Client: The target is a ubiquitin-like domain-containing protein from Chloroflexota, possibly just one domain of it: MASIKVIIYDPTGSKKTPVELPGDVPMRRLIPALVSKMGLPTNQGANPITYRLDHRSSGKRLSDDESLADAGVQEDDILSLFPEVTAG

The starting nanobody, numbered sequentially along its chain, is: QVQLVESGGGLVQPGGSLRLSCAASGFSIIAADMGWYRQAPGKQRELVARFLFRGPPEYADSVKGRFTISGDNAKNTVYLQMNSLKPEDTAVYYCNAEDLVKLPTDKEWTYWGQGTQVTVSS

The two are predicted to dock like this:
Amino acid sequence: MASIKVIIYDPTGSKKTPVELPGDVPMRRLIPALVSKMGLPTNQGANPITYRLDHRSSGKRLSDDESLADAGVQEDDILSLFPEVTAG
Amino acid sequence: QVQLVESGGGLVQPGGSLRLSCAASGFSIIAADMGWYRQAPGKQRELVARFLFRGPPEYADSVKGRFTISGDNAKNTVYLQMNSLKPEDTAVYYCNAEDLVKLPTDKEWTYWGQGTQVTVSS
């Protein structure tokens, strides 16, 4: 359906990237696509890295089954990427 | 450079099976919405199968139960398994990719392969 323009803060918070994202795609599908498109690492050595998005204005971590629309994300909202390293 | 290359088409008798492949390069298929379309002579291109964001894949009514779309992220490839083929399935089959994430530097977000011919005749 509609695309939503948002600002992605990278894990360090120093890079702020405007992107246009589909509003109806759940996070389990959208986050890997975003990570791939932004060229972010998916491993730290042998350990996988997964990512999560936090919605700054609501203070909410977006769940895997939620879309941006489900979470009430608005145009120009800030979404912060956070890596999670899984010990092997 | 983004490319989609279809393969696996050919001539097959009614009731036969074919498996089409769409090998992607220049992007990861996890970053795109992937699907299969077809165009018969004198007809408009129509959706055959595509992944949905939630639930099972979407199929054209004419192929439901006979065709299966699948993907292999490690091979960066999407497949269309076509069983119980009918003469009405004769068409050029196209792979389609729609980028999910649009960066300000992107100039294109929709990509098509060159197509692979499927012919079902006795």

Consultant: All structures and binding outcomes here are computed, and none has been checked by experiment.

Client: Is A31->I with R54->N a predicted upgrade? The binder's A31 grazes target A33 and S36. Its R54 rests on target P26, hydrogen-bonds to the D65 backbone and forms a salt bridge with D70.

Consultant: No, a large predicted downgrade. I31 rests on target A33, but N54 only brushes P26 and R28, and binder I30 leaves target P32. Either crowding at 31 or the lost arginine contacts could be responsible.

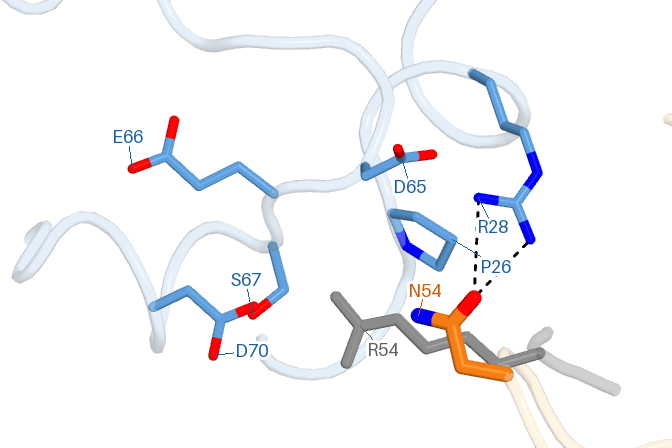
R54->N near target P26, R28, D65 and D70, with the old side chain gray, the new one orange and target residues blue. Only one of the repeated predictions is pictured each time, with dashes for its possible hydrogen bonds; the text counts only contacts that most of the models share.

Client: I'm curious whether R54->S with L100->F is predicted to leave the target bound more firmly than the parent sequence does. Binder L100, in CDR3, lies against R29 and A33 of the target's helix.

Consultant: No, far less firmly, in the prediction. S54 has no stable partner, while F100 adds target P22 and L30, and binder V101 gains a backbone hydrogen bond to K37. Those gains don't explain the result, and neither replacement can be blamed alone.

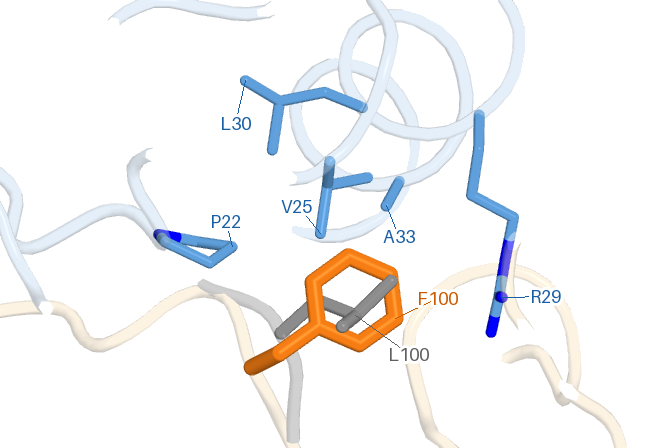
L100->F beside target P22, R29, L30 and A33.

Client: If we swap in D99->Y and V101->W, does the modelled binder hold on any differently? Its D99 pairs with target K37, and V101 nestles among L21, A33, L34 and K37.

Consultant: Yes, it is predicted to lose hold badly, and no reliable bound arrangement emerges. Tryptophan may be too big for valine's largely hydrophobic niche, though a salt bridge goes too.

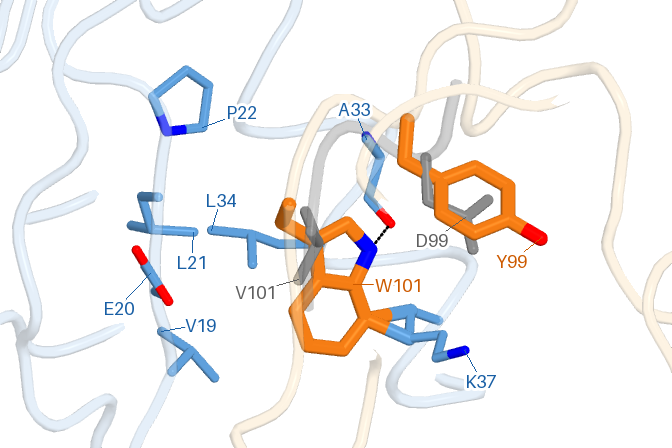
V101->W and D99->Y near target L21, A33, L34 and K37.

Client: Are A32->I, V101->T and L103->E an upgrade together? Binder A32 makes a backbone hydrogen bond to target R29, V101 fills that niche, and L103 lies on target V19 and K37.

Consultant: No, a steep predicted downgrade, again without a trustworthy placement. Putting a hydroxyl and a charge on hydrophobic surface is probably costly, and I32 may add crowding.

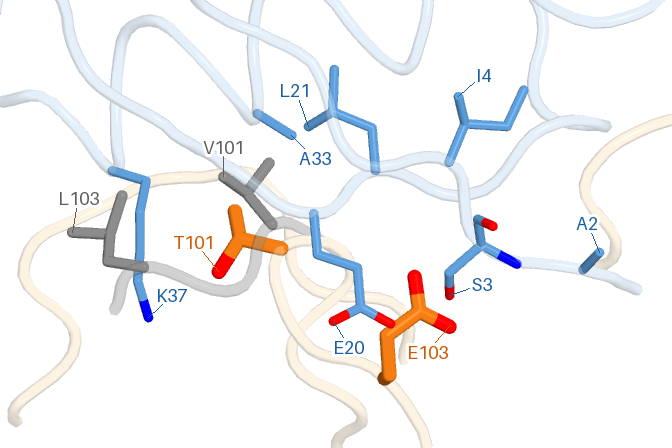
V101->T and L103->E, laid onto the earlier design's pose, near target E20, L21, A33 and K37.

Client: Are A31->T, R54->G and E98->D expected to leave the target bound more firmly? Binder A31 skims the helix, R54 reaches target P26, D65 and D70, and E98 has no lasting contact.

Consultant: No, it is predicted to be bound less firmly. T31 meets target S36, G54 hardly reaches P26 and R28, and D98 stays unengaged. Binder D33 gains a salt bridge to target R29, but I30 again leaves P32, perhaps displaced by its larger neighbor.

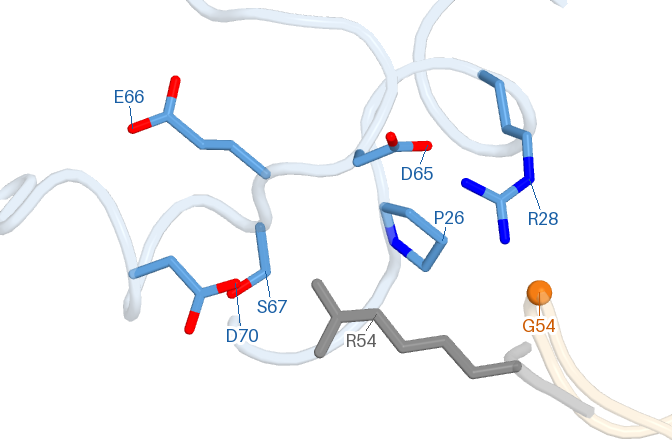
R54->G near target P26, R28, D65 and D70.

Client: With only L100->Q, replacing the leucine on target R29 and A33, does the computed hold change?

Consultant: Yes, the predicted hold weakens. Q100 merely skims target E20, L21 and P22. Binder F53 picks up P22 and a backbone hydrogen bond to R29, and R54 meets D24, but A32 loses its bond to R29. A polar amide seems a poor substitute for leucine against the helix.

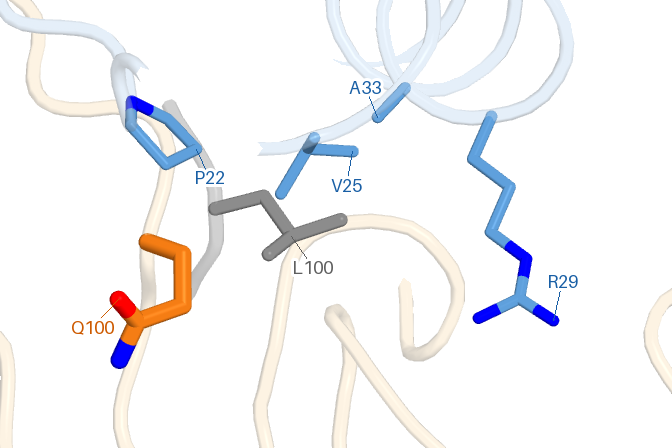
L100->Q near target P22, V25, R29 and A33.

Client: Is S28->P with A31->V an upgrade? Both CDR1 residues lightly touch target S36, and A31 also grazes A33.

Consultant: No, a predicted downgrade. P28 still only brushes target S36, V31 rests on A33, and binder I30 comes off P32. All three larger residues at 31 accompany that loss, which suggests limited room, although none comes as a lone replacement.

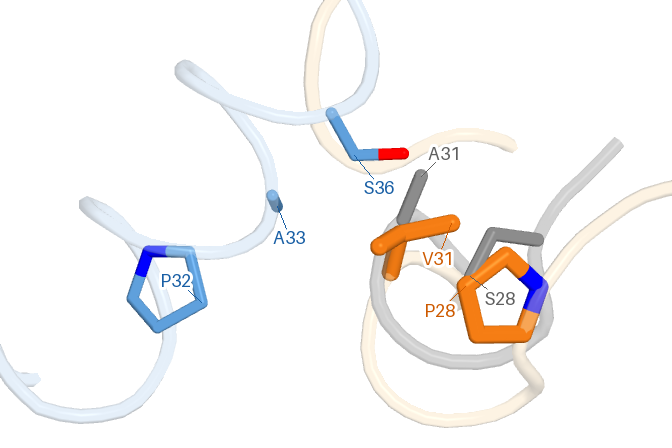
A31->V and S28->P beside target P32, A33 and S36.

Client: I'd appreciate your insight on whether the P104->I design is predicted to bind more firmly. That CDR3 proline sits on target P18.

Consultant: No, about as firmly, by prediction. I104 keeps target P18, while binder V101 gains V19 and I30 loses P32. Another nonpolar side chain apparently serves as well. The parent sequence is still the starting one.

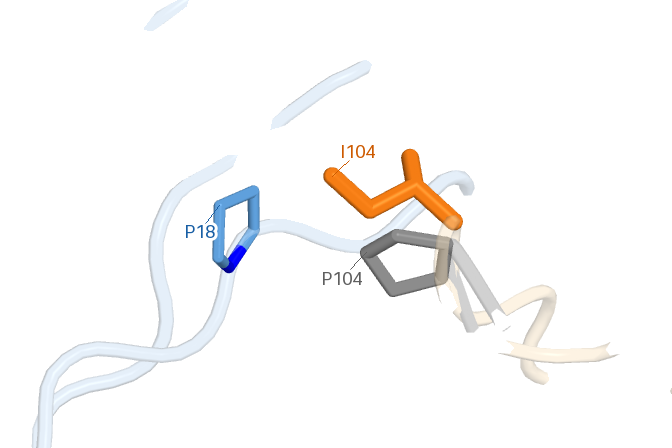
P104->I against target P18.

Client: If we swap in F53->Y and R54->G, does the modelled hold differ? In CDR2, F53 lies on target V25 and makes a backbone hydrogen bond to R28, while R54 reaches P26, D65 and D70.

Consultant: Not really; the predicted hold is much as before, so the parent sequence stays. Y53 leans on target R29, G54 has no steady partner, and the bridge from binder D33 to R29 reappears. The arginine looks dispensable, perhaps because these gains offset it.

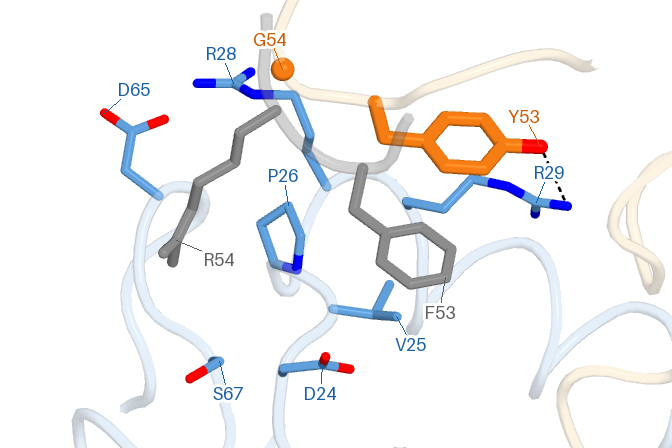
F53->Y and R54->G near target V25, P26, R28 and R29.

Client: Is S28->E with K102->H an upgrade? Binder S28 grazes target S36, and K102 lies against E20, with a hydrogen bond between their backbones.

Consultant: Yes, a predicted upgrade, and it becomes the parent sequence. E28 hydrogen-bonds to target S36, H102 keeps the backbone bond but not the packing, and binder V101 gains V19. Glutamate's longer reach is a plausible cause, though the pair isn't separated.

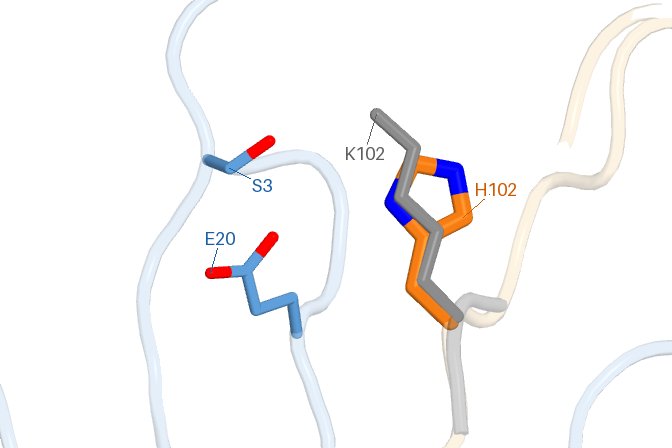
K102->H near target S3 and E20.

Client: Is R54->D predicted to leave the target bound more firmly than this parent sequence does? Here the arginine touches target P26 and bonds to the D65 backbone, without the D70 bridge.

Consultant: Yes, more firmly in the prediction, and it is carried forward. D54 has no stable target contact, but binder D33 pairs with target R29, as in both designs with G54. The benefit may be indirect: removing the arginine could let that pair form, and a negative charge may suit the nearby target arginines.

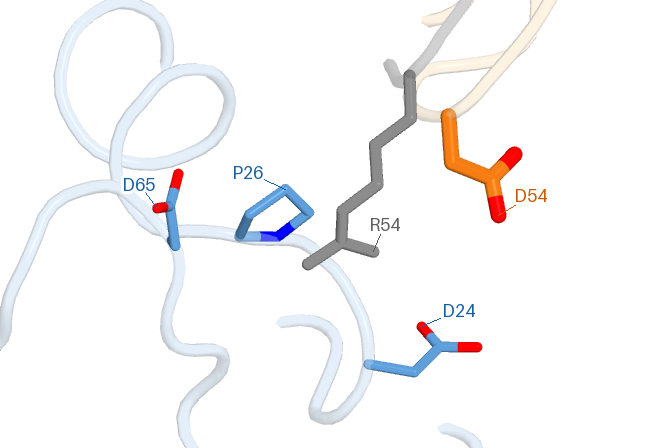
R54->D near target D24, P26 and D65.

Client: If we swap in D99->S, H102->K and D106->E, does the computed hold change? Binder D99 and D106 both form salt bridges with target K37, and H102 bonds to the E20 backbone.

Consultant: Yes, it is predicted to hold on better, and all three join the parent sequence. S99 scarcely touches target K37, but E106 keeps a bridge, and the restored K102 both bonds to and lies against E20. Binder I30 gains P32 and A31 settles on A33 and K37, while L103 loses V19. One acidic partner seems enough for K37, though no single replacement can take the credit.

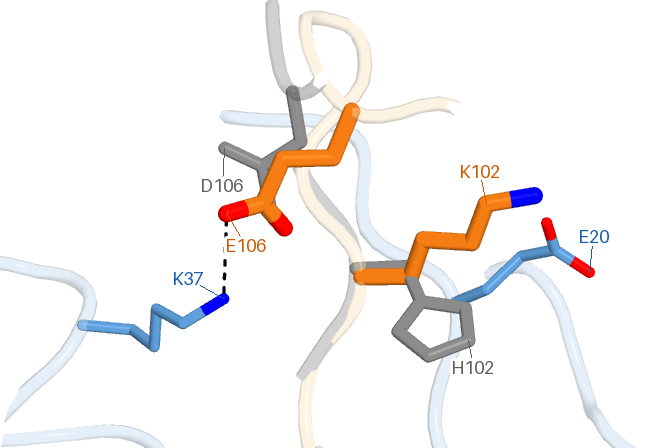
H102->K and D106->E with target E20 and K37.

Client: Is the combination of F53->V, L100->A and P104->V an upgrade? Binder F53 now covers target P26 and R29, L100 covers R29 and A33, and P104 covers P18.

Consultant: No, a large predicted downgrade, with no dependable bound structure. Since isoleucine is tolerated at 104, shrinking the two side chains around target R29 is the likelier cause.

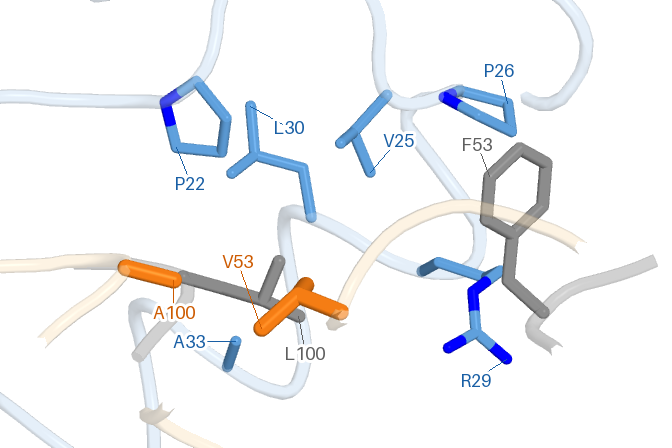
L100->A and F53->V near target P26, R29, L30 and A33.

Client: Is the design with E28->D, I30->R and W109->Y expected to bind the target more firmly? Binder E28 bonds to target S36, I30 rests on P32 with a backbone bond to R29, and W109 spreads over S3, E20, L21 and P22.

Consultant: No, it is predicted to bind far less firmly. D28 touches target S36 without the hydrogen bond, R30 keeps only the backbone bond, and Y109 makes no lasting contact. Each gives something up, so the cost may be shared.

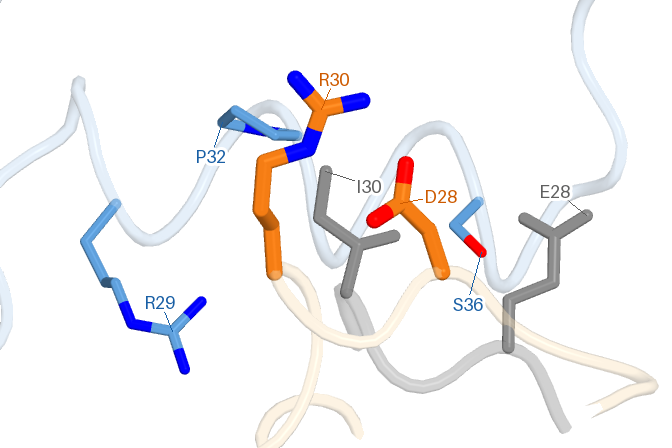
I30->R and E28->D beside target R29, P32 and S36.

Client: Does F53->L alone, replacing the ring on target P26 and R29, alter the modelled hold?

Consultant: Yes, it is expected to lose hold. L53 touches target V25 and R29 but not P26, while binder A31 loses K37 and W109 loses P22. A flat aromatic ring probably fits against proline and arginine better than a branched chain does.

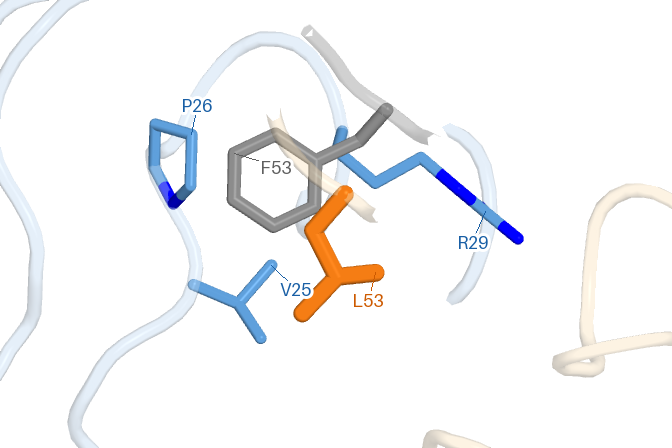
F53->L near target V25, P26 and R29.

Client: Is L100->G an upgrade over the leucine on target R29 and A33?

Consultant: No, a severe predicted downgrade, and the binder can't be placed with confidence. Glycine removes the side chain and may also loosen CDR3. As a lone replacement, it points to L100 as an anchor.

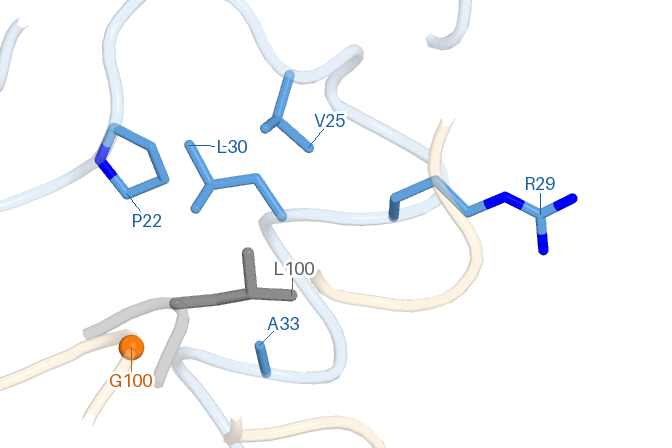
L100->G near target R29, L30 and A33.

Client: Are S99->R and L100->R predicted to leave the target bound more firmly? Binder S99 just brushes target K37, and L100 lies on R29 and A33.

Consultant: No, much less firmly by prediction, with no credible docked position. Two bulky positive side chains near target R29 and K37 probably bring repulsion, besides sacrificing the leucine.

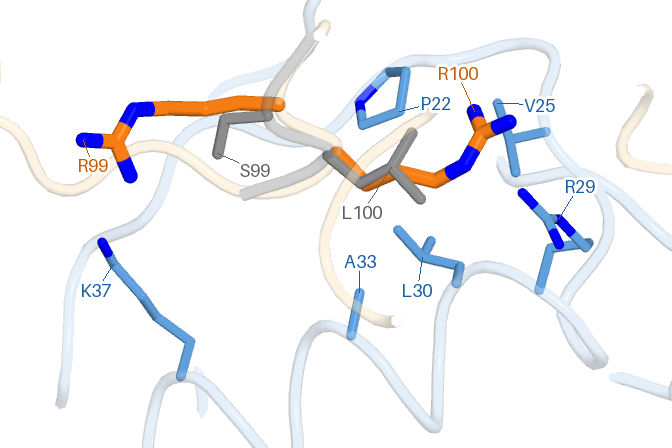
L100->R and S99->R near target R29, A33 and K37.

Client: Which design is best overall?

Consultant: The one carrying S28->E, R54->D, D99->S and D106->E, with K102 restored. It is predicted to bind far better than the start, and its modelled interface is confident: QVQLVESGGGLVQPGGSLRLSCAASGFEIIAADMGWYRQAPGKQRELVARFLFDGPPEYADSVKGRFTISGDNAKNTVYLQMNSLKPEDTAVYYCNAESLVKLPTEKEWTYWGQGTQVTVSS

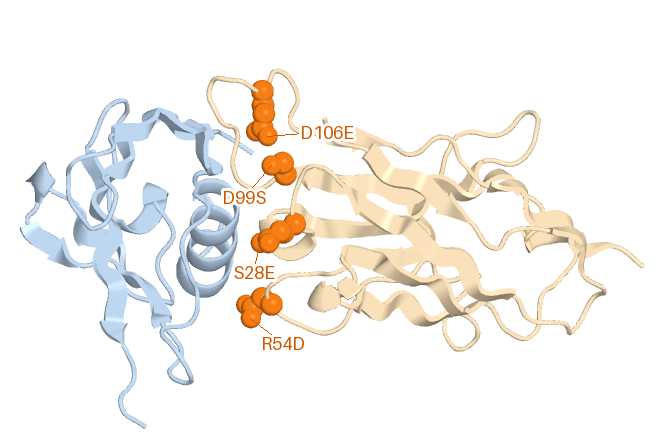
The whole final complex, with the target pale blue, the binder pale orange and side chains that differ from the start as orange spheres.

Client: What does this target want from a binder?

Consultant: The predictions favor close-fitting nonpolar side chains on its helix and neighboring strand. That means binder L100 on target R29 and A33, and V101 among V19, L21, A33, L34 and K37. Around them, they favor an aromatic at 53 by target P26 and R29, I30 on P32, a small residue at 31, and W109 over S3 and E20 to P22. Binder K102 pairs with the target's E20 backbone, L103 rests on K37, and 104 accepts proline or isoleucine on P18.

Acidic binder residues suit the polar contacts: E28 for target S36, D33 for R29 and E106 for K37. Aspartate is preferred to arginine at 54, even without a steady contact.

The clearest things to avoid are glycine or glutamine at 100 and leucine at 53. On the weaker evidence of combined replacements, the predictions also disfavor enlarging 31, making 101 bulky or polar, and adding arginines near target R29 and K37.